How does a small helical protein hold on to a surface that is both oily and positively charged? The site in question, on a YceI-like lipid/polyisoprenoid-binding domain from Actinoplanes, mixes hydrophobic side chains with arginines and glycines, mostly in loops. A binder has to cover the nonpolar parts without stranding the charges.

Target sequence: MNTLTEISAGTYRIDAGRSVCRLVATHAFGLKPVTATMSLTGGTVTVAEDPERSIASAELDAASFTTDDPRRDSDIRGRRFLDAANHPEIGFRSTRCRRTPQGWQLSGVLAVRGGSCEVVLDLSPAERFDDGYRLVARCAVDRVAAGVRAGRGIIGRTVHIHLDLHAVPVAAPA

The starting binder is a 66-residue minibinder with three helices: MKEAMKKVLEEVKSMSKEEREEFKNNFFDMFKEYKKMYKESPEDMSKTDLAILDFFYEFYDKYFKQ

Predicted structure:
Amino acid sequence: MNTLTEISAGTYRIDAGRSVCRLVATHAFGLKPVTATMSLTGGTVTVAEDPERSIASAELDAASFTTDDPRRDSDIRGRRFLDAANHPEIGFRSTRCRRTPQGWQLSGVLAVRGGSCEVVLDLSPAERFDDGYRLVARCAVDRVAAGVRAGRGIIGRTVHIHLDLHAVPVAAPA
Amino acid sequence: MKEAMKKVLEEVKSMSKEEREEFKNNFFDMFKEYKKMYKESPEDMSKTDLAILDFFYEFYDKYFKQ
Repeated sequence: MNTLTEISAGTYRIDAGRSVCRLVATHAFGLKPVTATMSLTGGTVTVAEDPERSIASAELDAASFTTDDPRRDSDIRGRRFLDAANHPEIGFRSTRCRRTPQGWQLSGVLAVRGGSCEVVLDLSPAERFDDGYRLVARCAVDRVAAGVRAGRGIIGRTVHIHLDLHAVPVAAPA
Repeated sequence: MKEAMKKVLEEVKSMSKEEREEFKNNFFDMFKEYKKMYKESPEDMSKTDLAILDFFYEFYDKYFKQ
């Protein structure tokens, strides 16, 4: 049974195996949209009784970047873009959780390729599944501002990120 | 086309010298590949591929040729 309820207070881990990160950017002078995925390696969500005190973190495997085009995948994983060999983890750490008229927003810092930028995640209502929750979030990132500067003019600056996460309770019920 | 051209031109104006050199090299490598595809196998080019090739010619004329 799926409900659109607030998440019970507590600490949750992100179930990497059931979670996915999708990215959409434009290639070829903005004329060719490209969809990519990246695997999560983990994360936590601590839901406070006051939801604005809630915090979250997540980690992505830069080497898992894929678009079904092996040449593009190799280029983006390489030293010019993600430099996954030297920067294997892309990380998010929240700094603020706020209610807005449109819903909940989770602000934080995204670390990629040794640089960082602020991001704002727009959160969809959570769905309860078994003992956990499905969490959906969206944001837009300026990759050049974040430090991924290669391919300027050819590959667009804005990367739209869609997270579909499964969060499960950590030890609390035991 | 006009919107894409405007965005790329604005992006180029904000580039460093090193970034412009990278852009120039990538531009001409891709342009050469698209011209080759059009000469050798035009029936294999999608409408998007043809629009990209048109973009190459227009950007070249506007930015590099003069």

Each step applies one or more swaps to the current lead, the best design so far, beginning with this one. Every structure and outcome here comes from computation, and no binding is measured.

## Step 1: Positions 11, 14 and 55

Problem: Binder Glu11 forms salt bridges with target Arg152 and Arg157, Ser14 hydrogen-bonds to that same Arg152, and Phe55 rests against target Phe29 and Leu31. What do E11Q, S14D and F55V do?

Solution: Predicted affinity decreases sharply, and the swaps are dropped. No reliable complex emerges. Losing a charge and shrinking a hydrophobic side chain could both contribute.

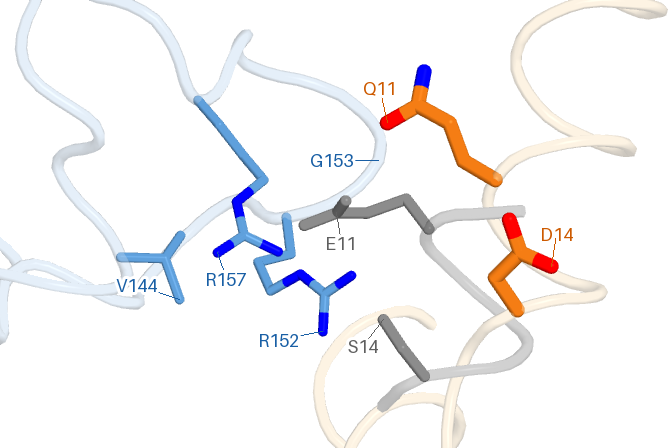
E11Q and S14D near target Arg152 and Arg157, with old side chains gray, new ones orange and target residues blue. Throughout, dashed lines are the polar contacts of just the one model drawn; the text goes by what most predictions agree on, which may be fewer bonds.

## Step 2: Positions 15, 22 and 27

Problem: On the binder, Met15 touches target Arg152, Glu22 pairs with target Arg80 and hydrogen-bonds to the backbone of target Gly151, and Phe27 meets target Phe29. How do M15P, E22D and F27L fare?

Solution: They are predicted to weaken binding greatly and are discarded. The pose is uncertain. Proline restricts the backbone, aspartate has less reach and leucine lacks a ring, so there are several suspects.

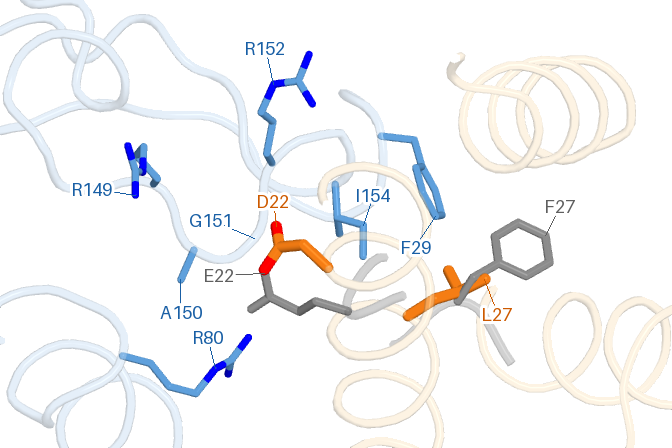
E22D and F27L with target Phe29, Arg80 and Gly151.

## Step 3: Position 19

Problem: Glu19, in the binder's second helix, forms salt bridges with target Arg149 and Arg152. What happens with E19Q alone?

Solution: The variant is predicted to bind far more weakly, with no dependable pose, so Glu19 stays. Glutamine is nearly the same shape as glutamate but neutral, which suggests that these arginines need the negative charge itself.

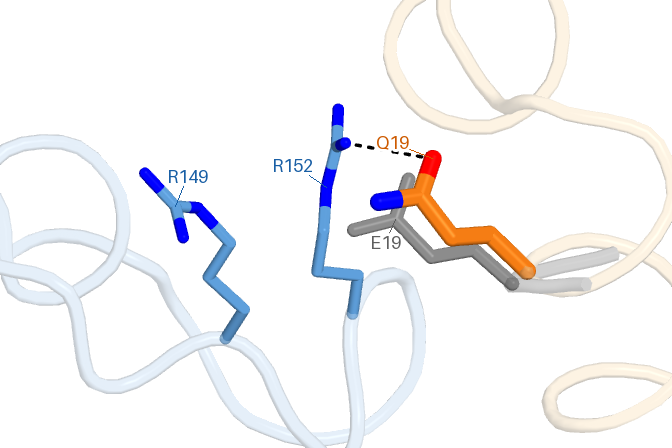
E19Q beside target Arg149 and Arg152.

## Step 4: Positions 11 and 55

Problem: Binder Glu11 pairs with target Arg152 and Arg157, while Phe55 covers target Phe29 and Leu31. What follows from E11K and F55G?

Solution: The pair is expected to reduce affinity severely and is set aside. The binder cannot be placed with confidence. Lysine may repel the arginines, while glycine removes a hydrophobic contact and tends to destabilize helices.

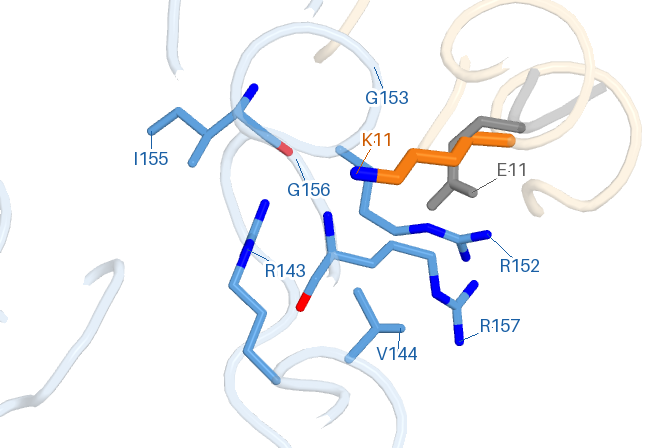
E11K, overlaid on the earlier design's pose, near target Arg152 and Arg157.

## Step 5: Positions 30, 52 and 56

Problem: Binder Met30 lies against target Ile154, Ile52 against target Ala28 and Leu31, and Phe56 against target Phe29. How does the interface take M30R, I52F and F56H?

Solution: The design ranks far lower, and the lead is unchanged. No convincing pose is found. A charge on a nonpolar patch, or crowding from the new ring at 52, might be responsible.

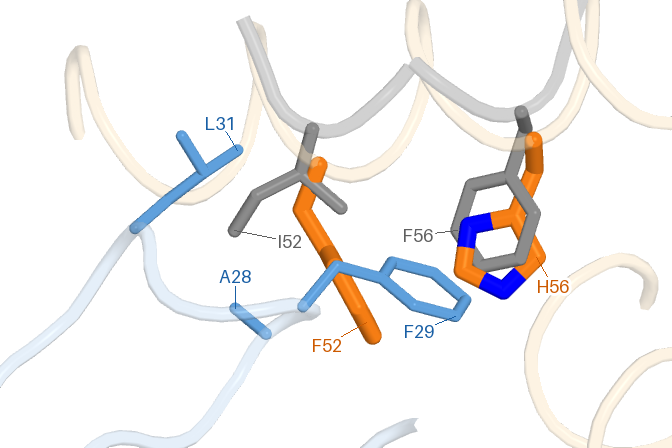
I52F and F56H around target Ala28, Phe29 and Leu31.

## Step 6: Positions 11, 27 and 55

Problem: Binder Glu11 faces target Arg152 and Arg157. Phe27 and Phe55 both touch target Phe29, and Phe55 also reaches target Leu31. What about E11R, F27Y and F55W?

Solution: Predicted affinity decreases steeply, the pose is unresolved, and none is kept. Charge reversal is a plausible cause, though the larger rings may also fit poorly.

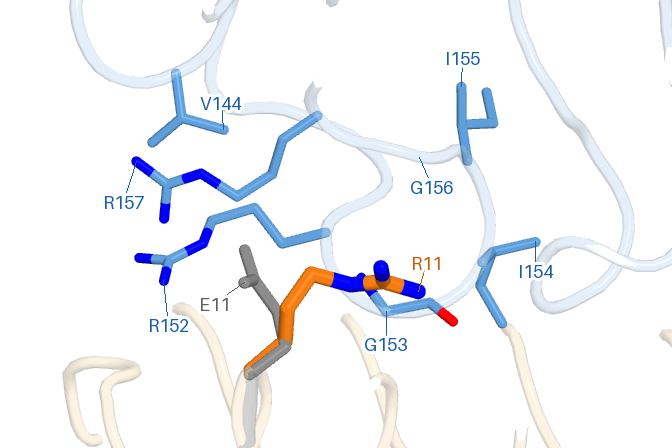
E11R, overlaid on the earlier design's pose, beside target Arg152 and Arg157.

## Step 7: Positions 22, 23 and 27

Problem: Binder Glu22 engages target Arg80 and Gly151, Phe23 lies on target Gly153 and Ile154, and Phe27 on target Phe29. What is the effect of E22R, F23W and F27W?

Solution: Binding is predicted to weaken drastically, so the lead stands. The model offers no trustworthy arrangement. Arginine would face a like charge, and the tryptophans may be too bulky.

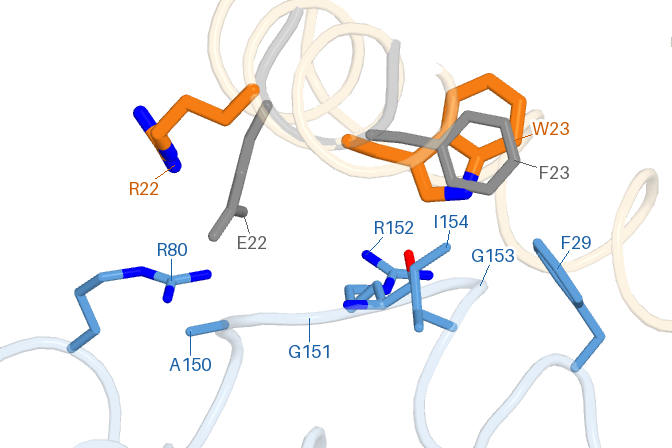
F23W and E22R, overlaid on the earlier design's pose, near target Arg80, Gly153 and Ile154.

## Step 8: Positions 23 and 26

Problem: Binder Phe23 and Asn26 both touch target Ile154, with Phe23 also covering target Gly153. Where do F23A and N26A leave the design?

Solution: It ranks much lower, without a credible pose, and both swaps are dropped. Alanines probably leave this loop poorly covered, though the effects of the two cannot be separated.

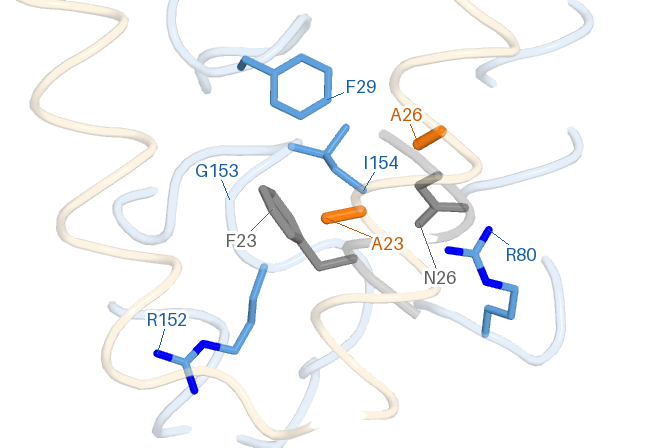
F23A and N26A near target Gly153 and Ile154.

## Step 9: Position 56

Problem: Phe56, in the binder's third helix, is one of several side chains around target Phe29. What does F56S do?

Solution: Predicted affinity increases, and this becomes the current lead. Ser56 only grazes target Phe29, but binder Met30 and Ile52 now reach that ring, and binder Thr48 meets target Lys32. Removing bulk may let the neighbors settle closer to the target.

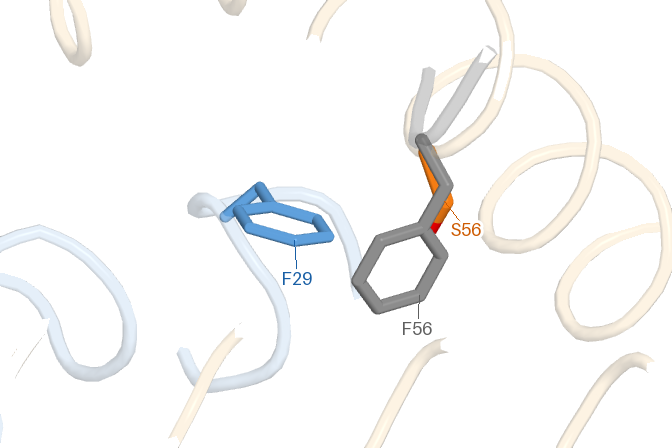
F56S beside target Phe29.

## Step 10: Positions 11 and 27

Problem: Binder Glu11 still pairs with target Arg152 and Arg157, and Phe27 still touches target Phe29. How do E11Y and F27L do in the new lead?

Solution: They are expected to reduce affinity greatly and are not kept. The docking is again unreliable. Tyrosine cannot form the salt bridges, and leucine may cover the target's ring less well.

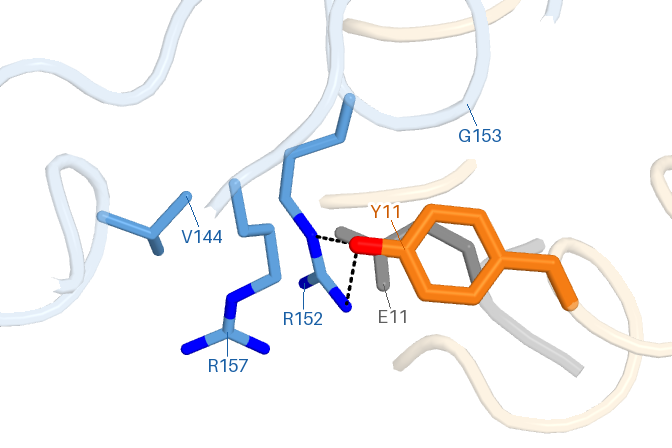
E11Y near target Arg152 and Arg157.

## Step 11: Positions 11, 22 and 56

Problem: Binder Glu11 pairs with target Arg152 and Arg157, Glu22 contacts target Arg80, Ala150 and Gly151, and Ser56 brushes target Phe29. What comes of E11V, E22L and S56M?

Solution: This variant is predicted to bind much more weakly and is discarded. It has no well-defined pose. Removing acids likely leaves arginines without partners, and methionine may bring back crowding at 56.

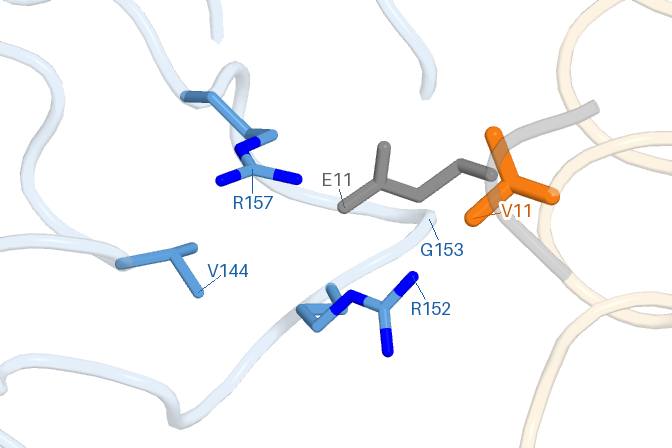
E11V near target Arg152 and Arg157.

## Step 12: Positions 14, 26 and 50

Problem: Binder Ser14 hydrogen-bonds to target Arg152, Asn26 touches target Ile154, and Leu50 has no lasting target contact. What do S14T, N26E and L50K bring?

Solution: Together they are predicted to strengthen binding, and all join the lead. Thr14 keeps the hydrogen bond, and Lys50 stays clear of the target. Glu26 still touches target Ile154 and adds a salt bridge to target Arg80. That new pairing is an appealing explanation, but no variant isolates it.

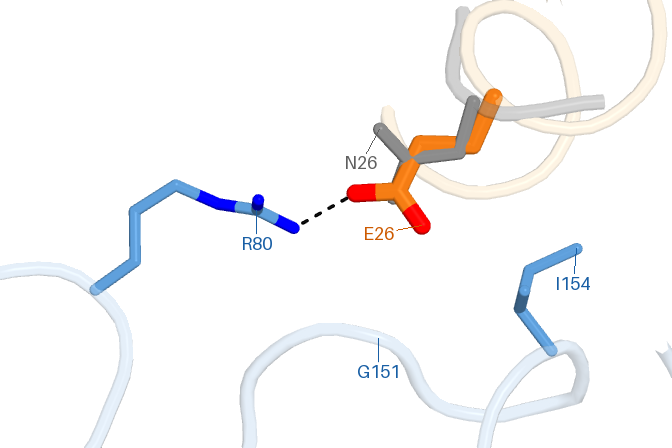
N26E with target Arg80 and Ile154.

## Step 13: Positions 30 and 48

Problem: Binder Met30 now touches target Ala28, Phe29 and Ile154, and Thr48 leans on target Lys32. How do M30I and T48I compare?

Solution: The pair is expected to enhance affinity and is carried forward. Ile30 keeps target Phe29 and Ile154 but loses Ala28, while Ile48 stays on target Lys32. Elsewhere, binder Val8 and Glu11 reach target Gly153, and Glu11 gains a hydrogen bond involving backbone with target Arg152. The isoleucines may seat the binder more snugly, although neither can be credited alone.

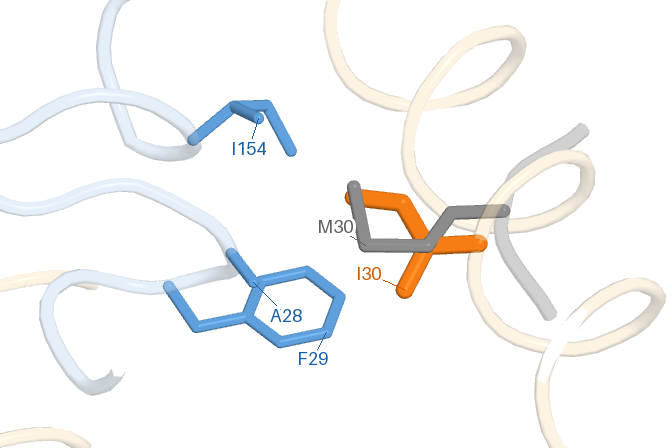
M30I among target Ala28, Phe29 and Ile154.

## Step 14: Positions 10 and 54

Problem: Binder Glu10 and Asp54 make no steady contact with the target. Do E10K and D54E matter?

Solution: Predicted affinity is essentially unchanged, so the lead stays. Neither new side chain engages the target, which probably explains why even a charge reversal is tolerated.

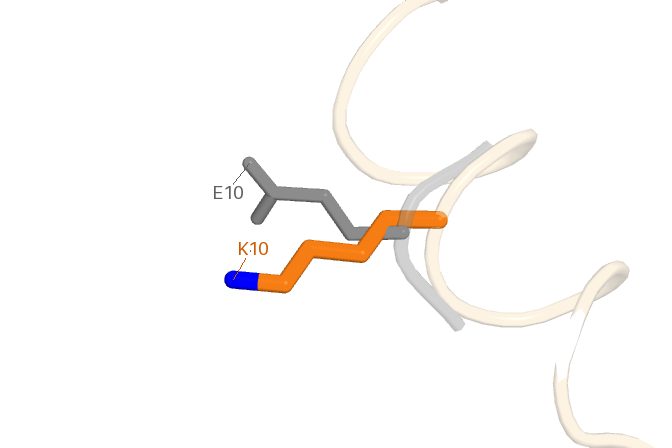
E10K, with no target residue near enough to draw.

## Step 15: Positions 27 and 48

Problem: Binder Phe27 rests on target Phe29, and Ile48 on target Lys32. What happens with F27V and I48P?

Solution: The design ranks far lower and is dropped. Val27 still touches target Phe29, but Pro48 loses its contact. Binder Val8 and Glu11 leave target Gly153, and Glu11 loses its backbone hydrogen bond with target Arg152. Binder Glu33 gains a salt bridge to target Arg71 and Ser56 meets target Phe29, apparently without compensating. Proline in the third helix, or the smaller valine, may shift the whole fit.

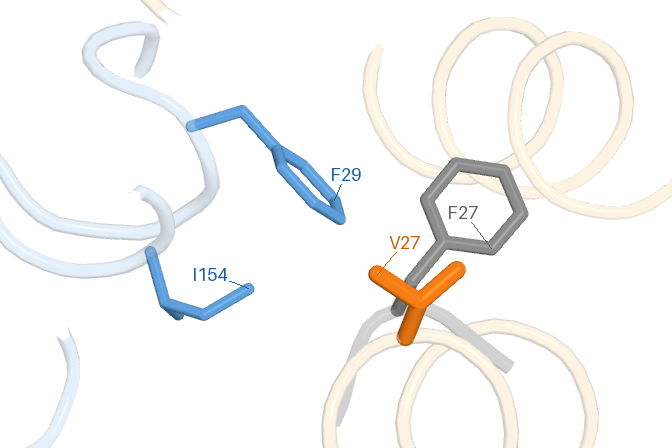
F27V near target Phe29 and Ile154.

## Step 16: Position 40

Problem: Glu40, in the binder's second helix, has no regular partner on the target. What does E40D change?

Solution: The variant ranks about level with the lead and is not adopted. Asp40 keeps the charge and also stays off the target, so little effect is unsurprising.

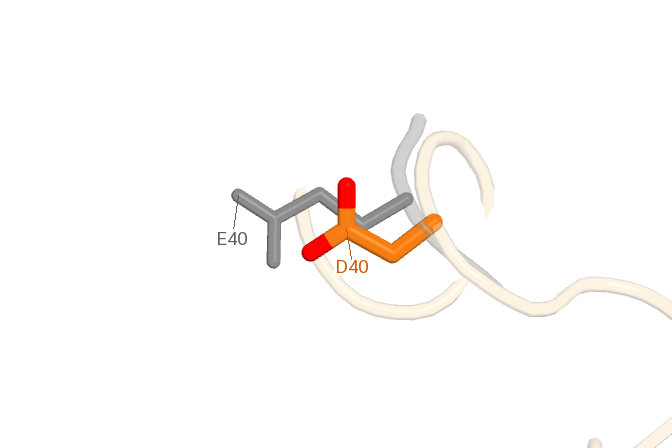
E40D, with no target residue within drawing range.

## Step 17: Positions 15 and 40

Problem: Met15, in a binder loop, lies against target Arg152, while Glu40 is away from the interface. How do M15L and E40D fare?

Solution: Predicted affinity holds roughly steady, and the lead is retained. Leu15 keeps the contact and Asp40 makes none. Binder Glu11 and Thr14 lose backbone hydrogen bonds with target Arg152, and the contacts do not explain why this costs so little.

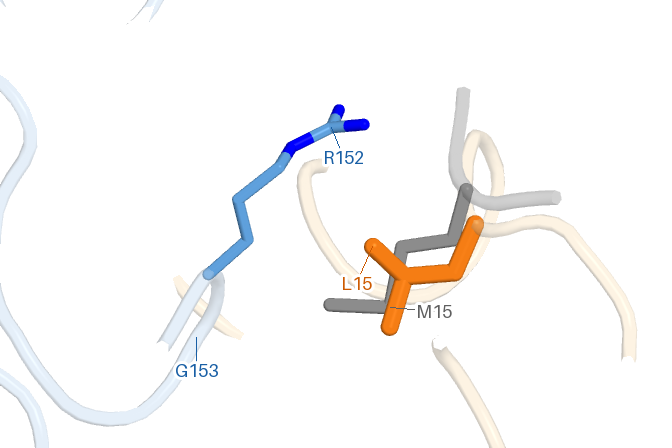
M15L beside target Arg152 and Gly153.

## What the target wants

The best design is the lead from step 13, carrying S14T, N26E, M30I, T48I, L50K and F56S. It ranks far higher than the start, and its interface is predicted with confidence.

Final sequence: MKEAMKKVLEEVKTMSKEEREEFKNEFFDIFKEYKKMYKESPEDMSKIDKAILDFSYEFYDKYFKQ

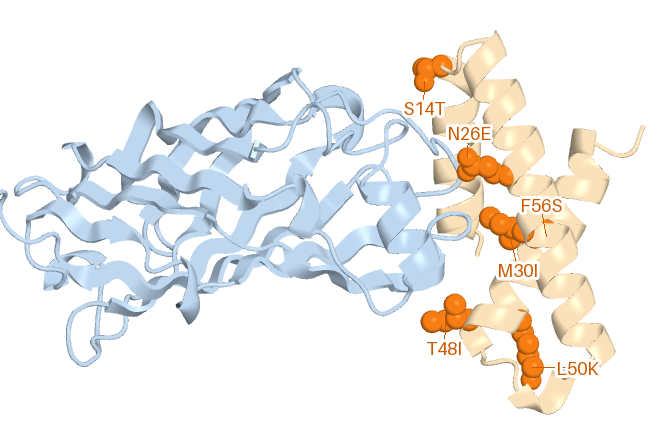
The final complex, with the target pale blue, the binder pale orange and side chains that differ from the start as orange spheres.

The predictions favor acids facing the target's arginines: binder Glu11 for Arg152 and Arg157, Glu19 for Arg149 and Arg152, and Glu22 and Glu26 for Arg80. The evidence is cleanest at 19, where a neutral substitute alone causes a large predicted loss. Every variant lacking Glu11 or Glu22 also ranks far lower, though always with other swaps present. Target Arg152 additionally takes a hydroxyl from binder position 14 and a methionine or leucine from 15.

They also favor close hydrophobic packing without excess bulk. Binder Val8, Phe27, Ile30, Ile52 and Phe55 surround target Phe29, with the last two also covering target Leu31. Binder Phe23 lies over target Gly153 and Ile154, and Ile48 against target Lys32. At 56, small serine is preferred to phenylalanine.

The combinations that fare badly in prediction suggest avoiding positive or oily replacements for the interface acids, resizing the phenylalanines at 23, 27 and 55, and putting proline at 15 or 48. Binder positions 10, 40 and 54 lie off the interface and appear to tolerate the swaps tried.